User: Here are a target, a sulfatase-modifying factor enzyme domain-containing protein from Sphingobacteriaceae, and a 69-residue minibinder.

Target: MKLNYLACLGMLLIIFNACSKNGIENVAPEKPELEESVYLLLNKETIDFKVFKGSNSGGKDVSATEEPESFWNKDKLADLKYDTLIVRNDSIFERPAKYEKNAFKYKISNDTIYQWNRYASFWALYGLKKADRIEHYGSYYSFQKVSPPSVFAENGHRDGLVNSSKYFNDSEYMFKSPADMKSVNDQAAWYNVRYVYKKVNKTPG

Starting binder: SEKERLIFEVISAINKVSDEKLEKILEEFQEENGIDDLDVYDIKRGKFTRDQFKMLTEEQLKELLKRLQ

Predicted complex (target, then binder):
């Protein structure tokens, strides 16, 4: 049985001024009450970790002998970890954040949470919405191509999942397949994780 | 394309600078070019980075690459 989502339900929050000793100042707000839901980090789960390294005879899957810490230090591996997600109106706010504005526009379709990519004007994968949980997909990636015609390297992370098509495709900056990784310095790695958040019950104050 | 090549070269150059230096370069680049569209925090963590750089012109990409080198 799938949860039927009703976009406005479960997000109702009532914020009252509870500091009234005389009752005079305890007046309900004129404006509609803000609706928000708060989710706290429950755990982090590894989805998969893949590493290909080049050689004179082509790239080899060496995932079983490698560790994520060889590609991303502890601080970088924590960059997608937030203690709290706040769902309010059409936005999700990730906390703690370096800036108060760390938020994105979201929508949910068939239990999938999408975030708005304003630069490319499309909805990008963020994760899943289940009953009282949000699953945030995060990925880390590291790439180095020294084989002709172009040298390219990147190391980063993002929301959503990475699969082999990120680095194995028809782009001249990537490899068509692992077999084309003909330098010992060619490398492709990605690490997909799931951050599981649980909704917090709030009582009217 | 030349623009695509420049974007990949910029991304490669970003990997060679510290996060602090990258932040300063991107902030100065944007100020001097009158740009407010790049999200420095997202670029540092790799979020939508290629799509952000697609908004720049070839001339702007060349200037940014020069600052990163």
């Amino acid at each position: 049985m799938k949860l039927n989502y009703l976009a406005c339900l479960g997000m109702l929050l009532i914020i009252f001024n509870a500091c009234s000793k005389n009752g005079i100042e305890n007046v309900a707000p004129e404006k509609p009450e803000l609706e928000e839901s708060v989710y706290l980090l429950l755990n982090k789960e590894t989805i998969d970790f893949k590493v290909f390294k080049g050689s004179n005879s082509g790239g080899k899957d060496v995932s079983a002998t490698e560790e994520p810490e060889s590609f991303w230090n502890k601080d970088k591996l924590a960059d997608l970890k937030y203690d709290t997600l706040i769902v309010r109106n059409d936005s999700i706010f990730e906390r703690p954040a370096k800036y108060e504005k760390n938020a994105f526009k979201y929508k949910i379709s068939n239990d999938t949470i999408y975030q708005w990519n304003r630069y490319a004007s499309f909805w990008a994968l963020y994760g899943l919405k289940k009953a009282d949980r949000i699953e945030h997909y995060g990925s880390y990636y590291s790439f180095q191509k020294v084989s002709p015609p172009s040298v390219f390297a990147e190391n980063g992370h993002r929301d959503g999942l990475v699969n082999s098509s990120k680095y194995f495709n028809d782009s001249e900056y990537m490899f068509k397949s692992p077999a084309d990784m003909k330098s010992v310095n060619d490398q492709a790695a990605w690490y997909n994780v799931r951050y599981v958040y649980k909704k917090v019950n709030k009582t009217p104050g | 394309s030349e623009k695509e090549r420049l974007i990949f070269e910029v991304i490669s150059a970003i990997n060679k600078v510290s996060d602090e230096k990258l932040e300063k370069i991107l902030e100065e680049f944007q100020e001097e070019n009158g740009i407010d569209d790049l999200d420095v925090y997202d670029i540092k963590r790799g979020k939508f980075t290629r799509d952000q750089f697609k908004m720049l012109t070839e001339e702007q990409l060349k200037e940014l690459l020069k600052r990163l080198q």

Where do they meet?

Advisor: Binder helix 1 lies along the target's F152–N155 strand and Y173. Helices 3 and 4 and the loop between them reach target Y82, Y99, Q115–A120, E154, H157 and D159. All structures and binding effects here are computed, and none of these binders has been made or tested.

User: The first step changes the binder by D37->K + D39->A + D51->R. What happens?

Advisor: The predicted effect is negative, with no reliable pose. Binder D37 and D39 only graze the target, but D51 hydrogen-bonds to target N117 and rests against A120. Arginine may fit poorly there, and the added positive charge could repel target R118.

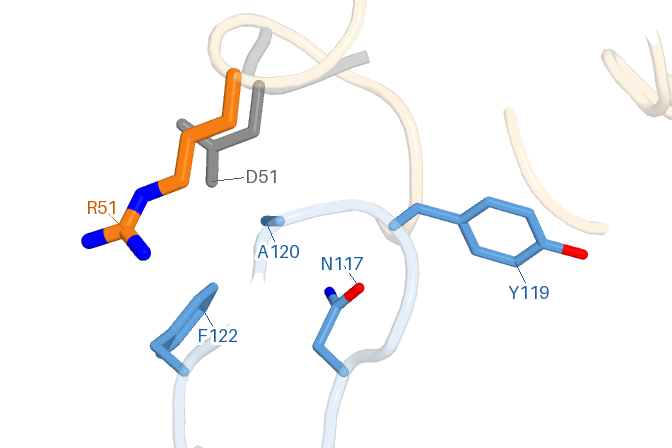
D51->R near target N117, Y119 and A120, with the old side chain gray, the new one orange and target residues blue. Each close-up shows one of several predicted models, with close polar atoms joined by dashes; the description keeps to bonds found in a majority of the models.

User: What about E23->M + Y41->Q + R50->L?

Advisor: This is expected to be a far weaker binder, and its placement is uncertain. It gives up salt bridges from E23 to target K98 and from R50 to target E154, plus Y41's packing against target Y99 and N102. Their individual costs cannot be separated.

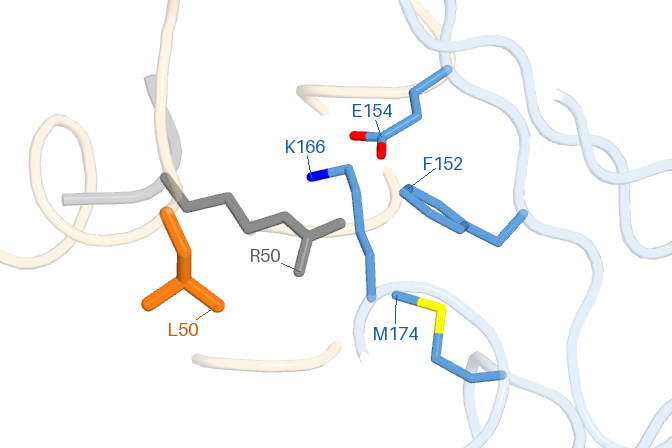
R50->L beside target F152, E154 and K166.

User: And E4->P + K44->E + R50->Q?

Advisor: These are predicted to diminish binding sharply, leaving no dependable pose. Proline may distort helix 1 where E4 touches target Y173, and glutamine cannot keep the salt bridge to target E154. Binder K44 has no steady contact to lose.

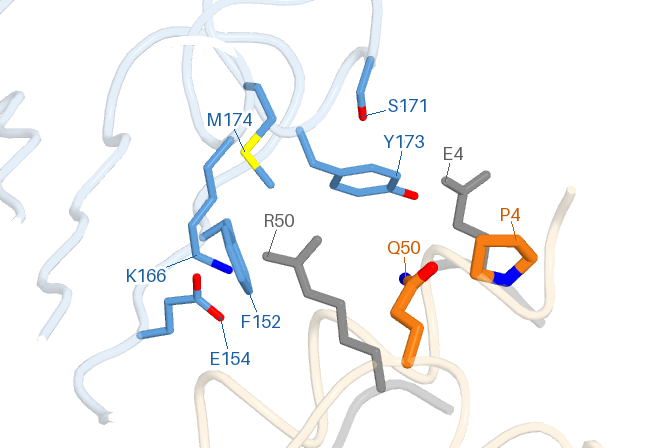
R50->Q + E4->P with target E154, K166 and Y173.

User: How does R45->H + M55->I fare?

Advisor: Predicted binding is essentially unchanged, so the start remains the current lead. H45 trades arginine's hydrogen bond to target Y82 for one to D79 and still holds H157 through its backbone. I55 loses methionine's packing on target Y119, and binder E23's bridge to target K98 also goes, suggesting that neither is essential.

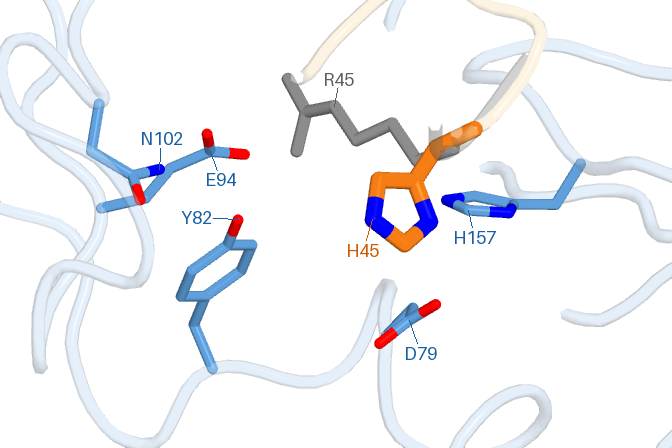
R45->H among target D79, Y82 and H157.

User: What does E4->I + R50->Q do?

Advisor: It is expected to reduce affinity greatly, with no trustworthy pose. The contact with target Y173 is altered and the bridge to target E154 removed. Since this variant has no proline, R50->Q becomes a shared suspect, though position 4 changes both times.

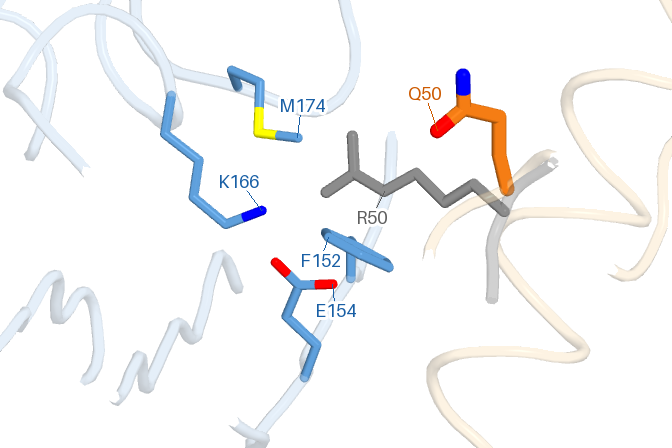
R50->Q near target F152, E154 and M174.

User: Next is E4->D + K44->R + G46->F.

Advisor: The predicted effect is about neutral, and nothing is carried forward. F46 packs against target G156 and H157, where glycine makes little contact. That may be offset by D4 losing target Y173 and binder S12 losing its hydrogen bond to target A153. R44, like the lysine, finds no steady partner.

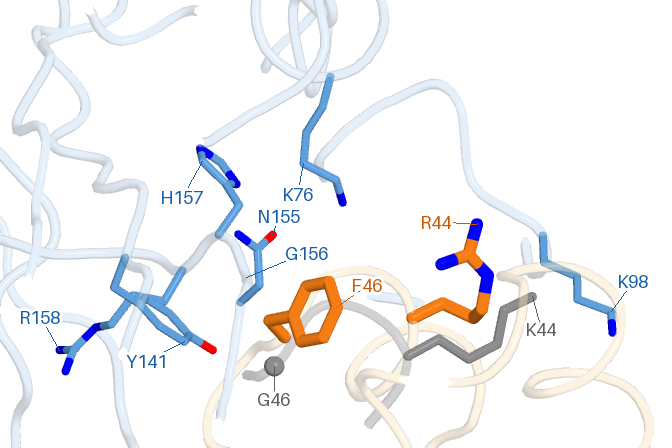
G46->F + K44->R with target Y141, G156 and H157.

User: What about F8->L + K47->R + F48->I?

Advisor: A much weaker binder is expected, with no settled pose. F8 lies against target F152, Y173 and M174, and F48 against Q115, N117, Y119 and A124. K47 bonds to target Q115 and D159. These substitutions preserve hydrophobicity and charge, so shape probably matters at one or more of them.

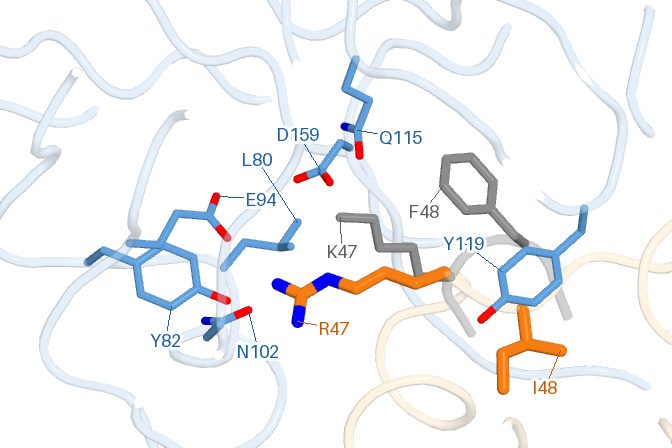
K47->R + F48->I near target Q115, Y119 and D159.

User: And E4->A + F48->Y + R50->E?

Advisor: The effect is predicted to be negative, and the pose is unresolved. Alanine offers target Y173 less surface, tyrosine adds a hydroxyl in F48's niche, and E50 would put like charge beside target E154. Any could contribute.

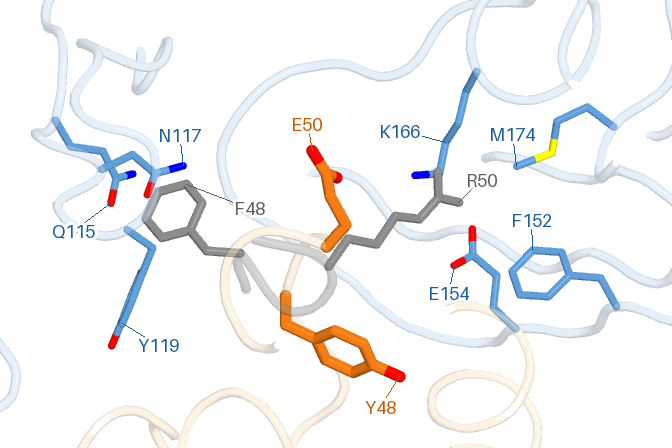
F48->Y + R50->E with target N117, Y119 and E154.

User: How about E4->G + F8->M + R50->Y?

Advisor: This is predicted to boost binding, and it becomes the current lead. M8 packs against target Y141 and E154 instead of F152, Y173 and M174, while binder S12 moves its hydrogen bond from the backbone of target A153 to that of N155. Neither G4 nor Y50 holds a steady contact, so the E154 salt bridge is dispensable here. Helix 1 may simply sit better along the strand.

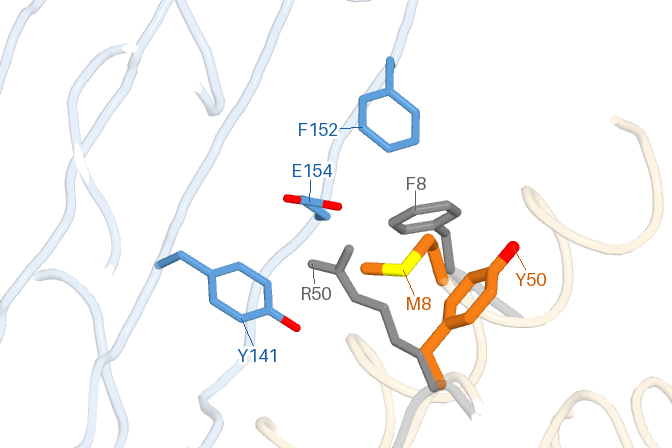
F8->M + R50->Y beside target Y141, F152 and E154.

User: From that lead, what does S12->K + G46->D + D51->E do?

Advisor: The predicted effect is strongly negative, with no credible pose. In the lead, S12 bonds to target N155, G46's backbone to H157, and D51 to N117. Larger side chains may not fit these close polar contacts, although position 46 tolerates phenylalanine in the starting design.

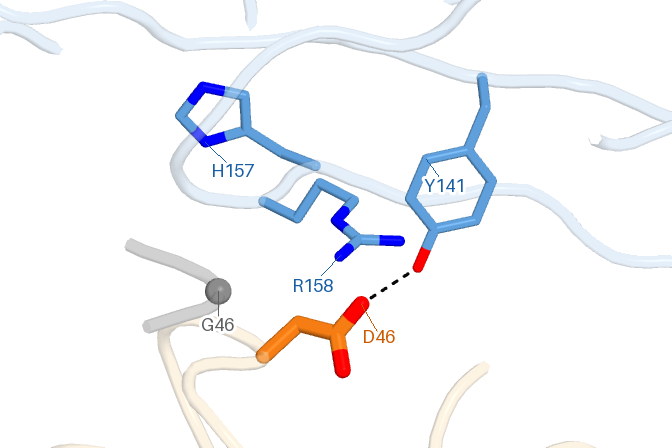
G46->D near target Y141, H157 and R158.

User: And M8->F + S12->K + L56->P?

Advisor: Affinity is expected to fall steeply, and the binder cannot be placed reliably. Lysine again replaces the serine that bonds to target N155, and phenylalanine might crowd target Y141 and E154. Binder L56 has no steady contact, but proline could disturb the fold.

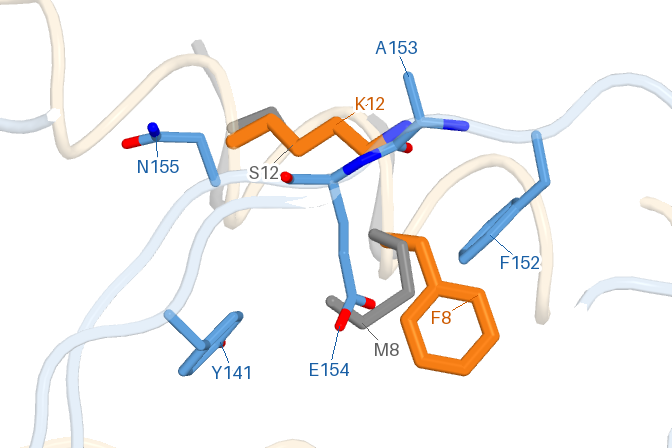
M8->F + S12->K with target Y141, E154 and N155.

User: What about K44->V + D51->E?

Advisor: The pair is predicted to diminish binding greatly, without a clear pose. K44's backbone now bonds to target H157, and valine, which suits helices poorly, could displace it. Glutamate may overshoot target N117, which aspartate reaches. Neither substitution is tried alone.

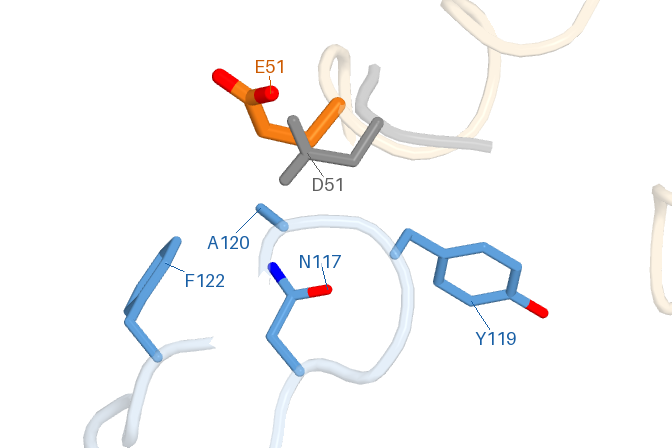
D51->E beside target N117, Y119 and A120.

User: How does N15->R + D39->E + R45->Q turn out?

Advisor: It is expected to be a weaker binder despite new contacts. E39 forms salt bridges with target K101 and R118, where aspartate only brushes Y119. R15 keeps asparagine's packing and bonds to target H157, but nears the positive K76. Q45 still lies against target Y82, yet loses the bridge to E94 that arginine makes in the lead. The repulsion and lost bridge may outweigh the gains.

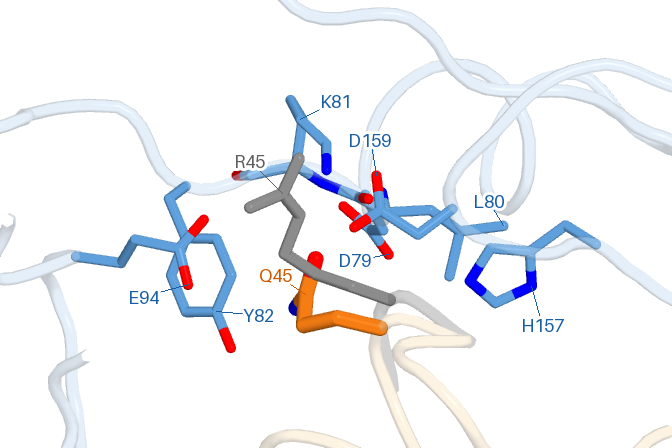
R45->Q among target L80, Y82, E94 and H157.

User: What happens with M8->G + Y50->R?

Advisor: These are expected to enhance affinity greatly, and both enter the current lead. R50 restores the salt bridge to target E154. G8 only skims the strand, and binder I11 now packs on target E154, perhaps because methionine is out of the way. Binder S1 and D42 gain hydrogen bonds to target Y173 and Y119, while R45 loses its backbone bond to H157. The credit cannot be divided between the substitutions.

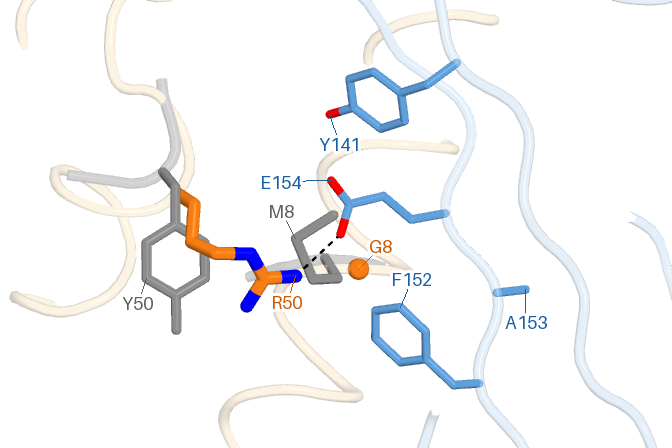
M8->G + Y50->R with target Y141, F152 and E154.

User: And I11->Y + D39->W + K47->L on that lead?

Advisor: The predicted effect is heavily negative, and the pose shifts. L47 touches target Q115 and D159 but loses lysine's salt bridges to E94 and D159 and hydrogen bond to Q115. W39 forfeits aspartate's bonds to target N102 and R118, and Y11 hardly reaches E154. Helix 1 loses hydrogen bonds too, and new salt bridges elsewhere apparently fail to compensate.

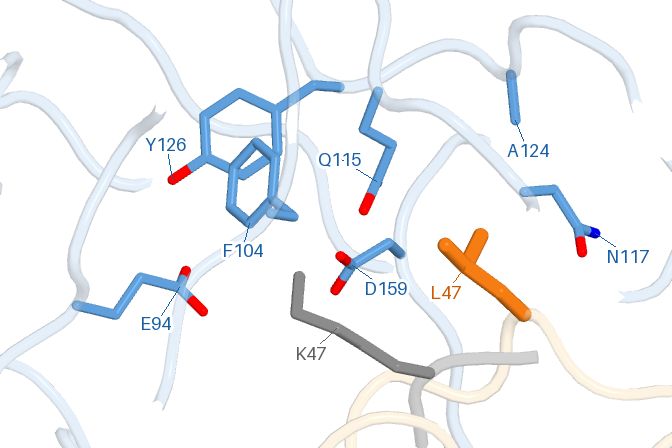
K47->L among target E94, F104, Q115 and D159.

User: What about D19->S + F48->L?

Advisor: A far weaker binder is predicted. S19 loses aspartate's salt bridge to target K76. L48 touches only target Y119, whereas phenylalanine also covers Q115–N117 and A124, so leucine probably underfills the niche. Binder D39's bridge to target R118 disappears as well.

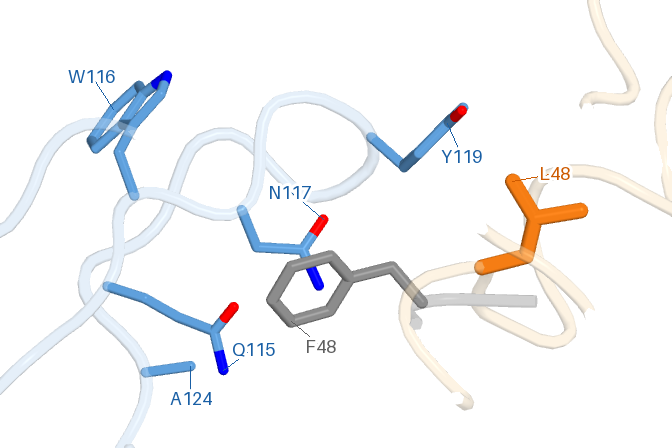
F48->L with target Q115, N117, Y119 and A124.

User: Which design is best overall?

Advisor: The one from step 14, which differs from the start only by E4->G + F8->G. It is predicted to bind far better, with a confidently modelled interface.

Final binder: SEKGRLIGEVISAINKVSDEKLEKILEEFQEENGIDDLDVYDIKRGKFTRDQFKMLTEEQLKELLKRLQ

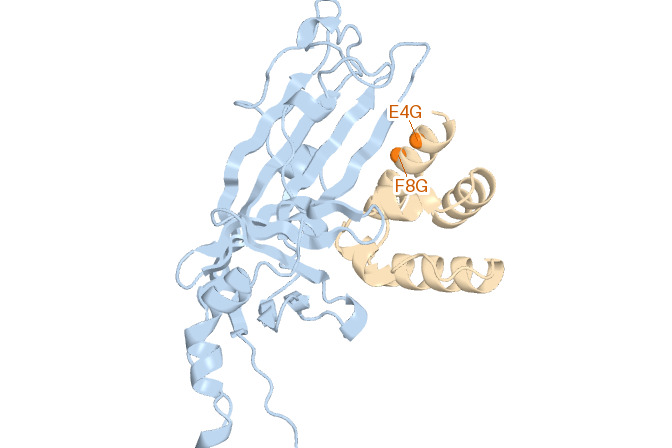
The final complex, with the target pale blue, the binder pale orange and side chains that differ from the start as orange spheres.

User: So what does this target want from a binder?

Advisor: The predictions favor a central loop with phenylalanine at 48, lying across target Q115–Y119 and A124, and lysine at 47, reaching E94, Q115 and D159. Nearby, they favor aspartate at 51 for target N117 and arginine at 50 for E154, though a design with tyrosine at 50 also improves on the start.

Along the target's F152–H157 strand, the best model has glycine at binder 4 and 8, isoleucine at 11, and small hydrogen-bonding side chains at 12 and 15. At the edges, binder D19 and D39 pair with target K76 and R118, and Y41 packs against K98, Y99 and N102.

The predictions discourage replacing K47 or F48, even with similar residues, lengthening S12 or D51, and introducing proline. Every step combines substitutions, so these preferences are inferred rather than isolated.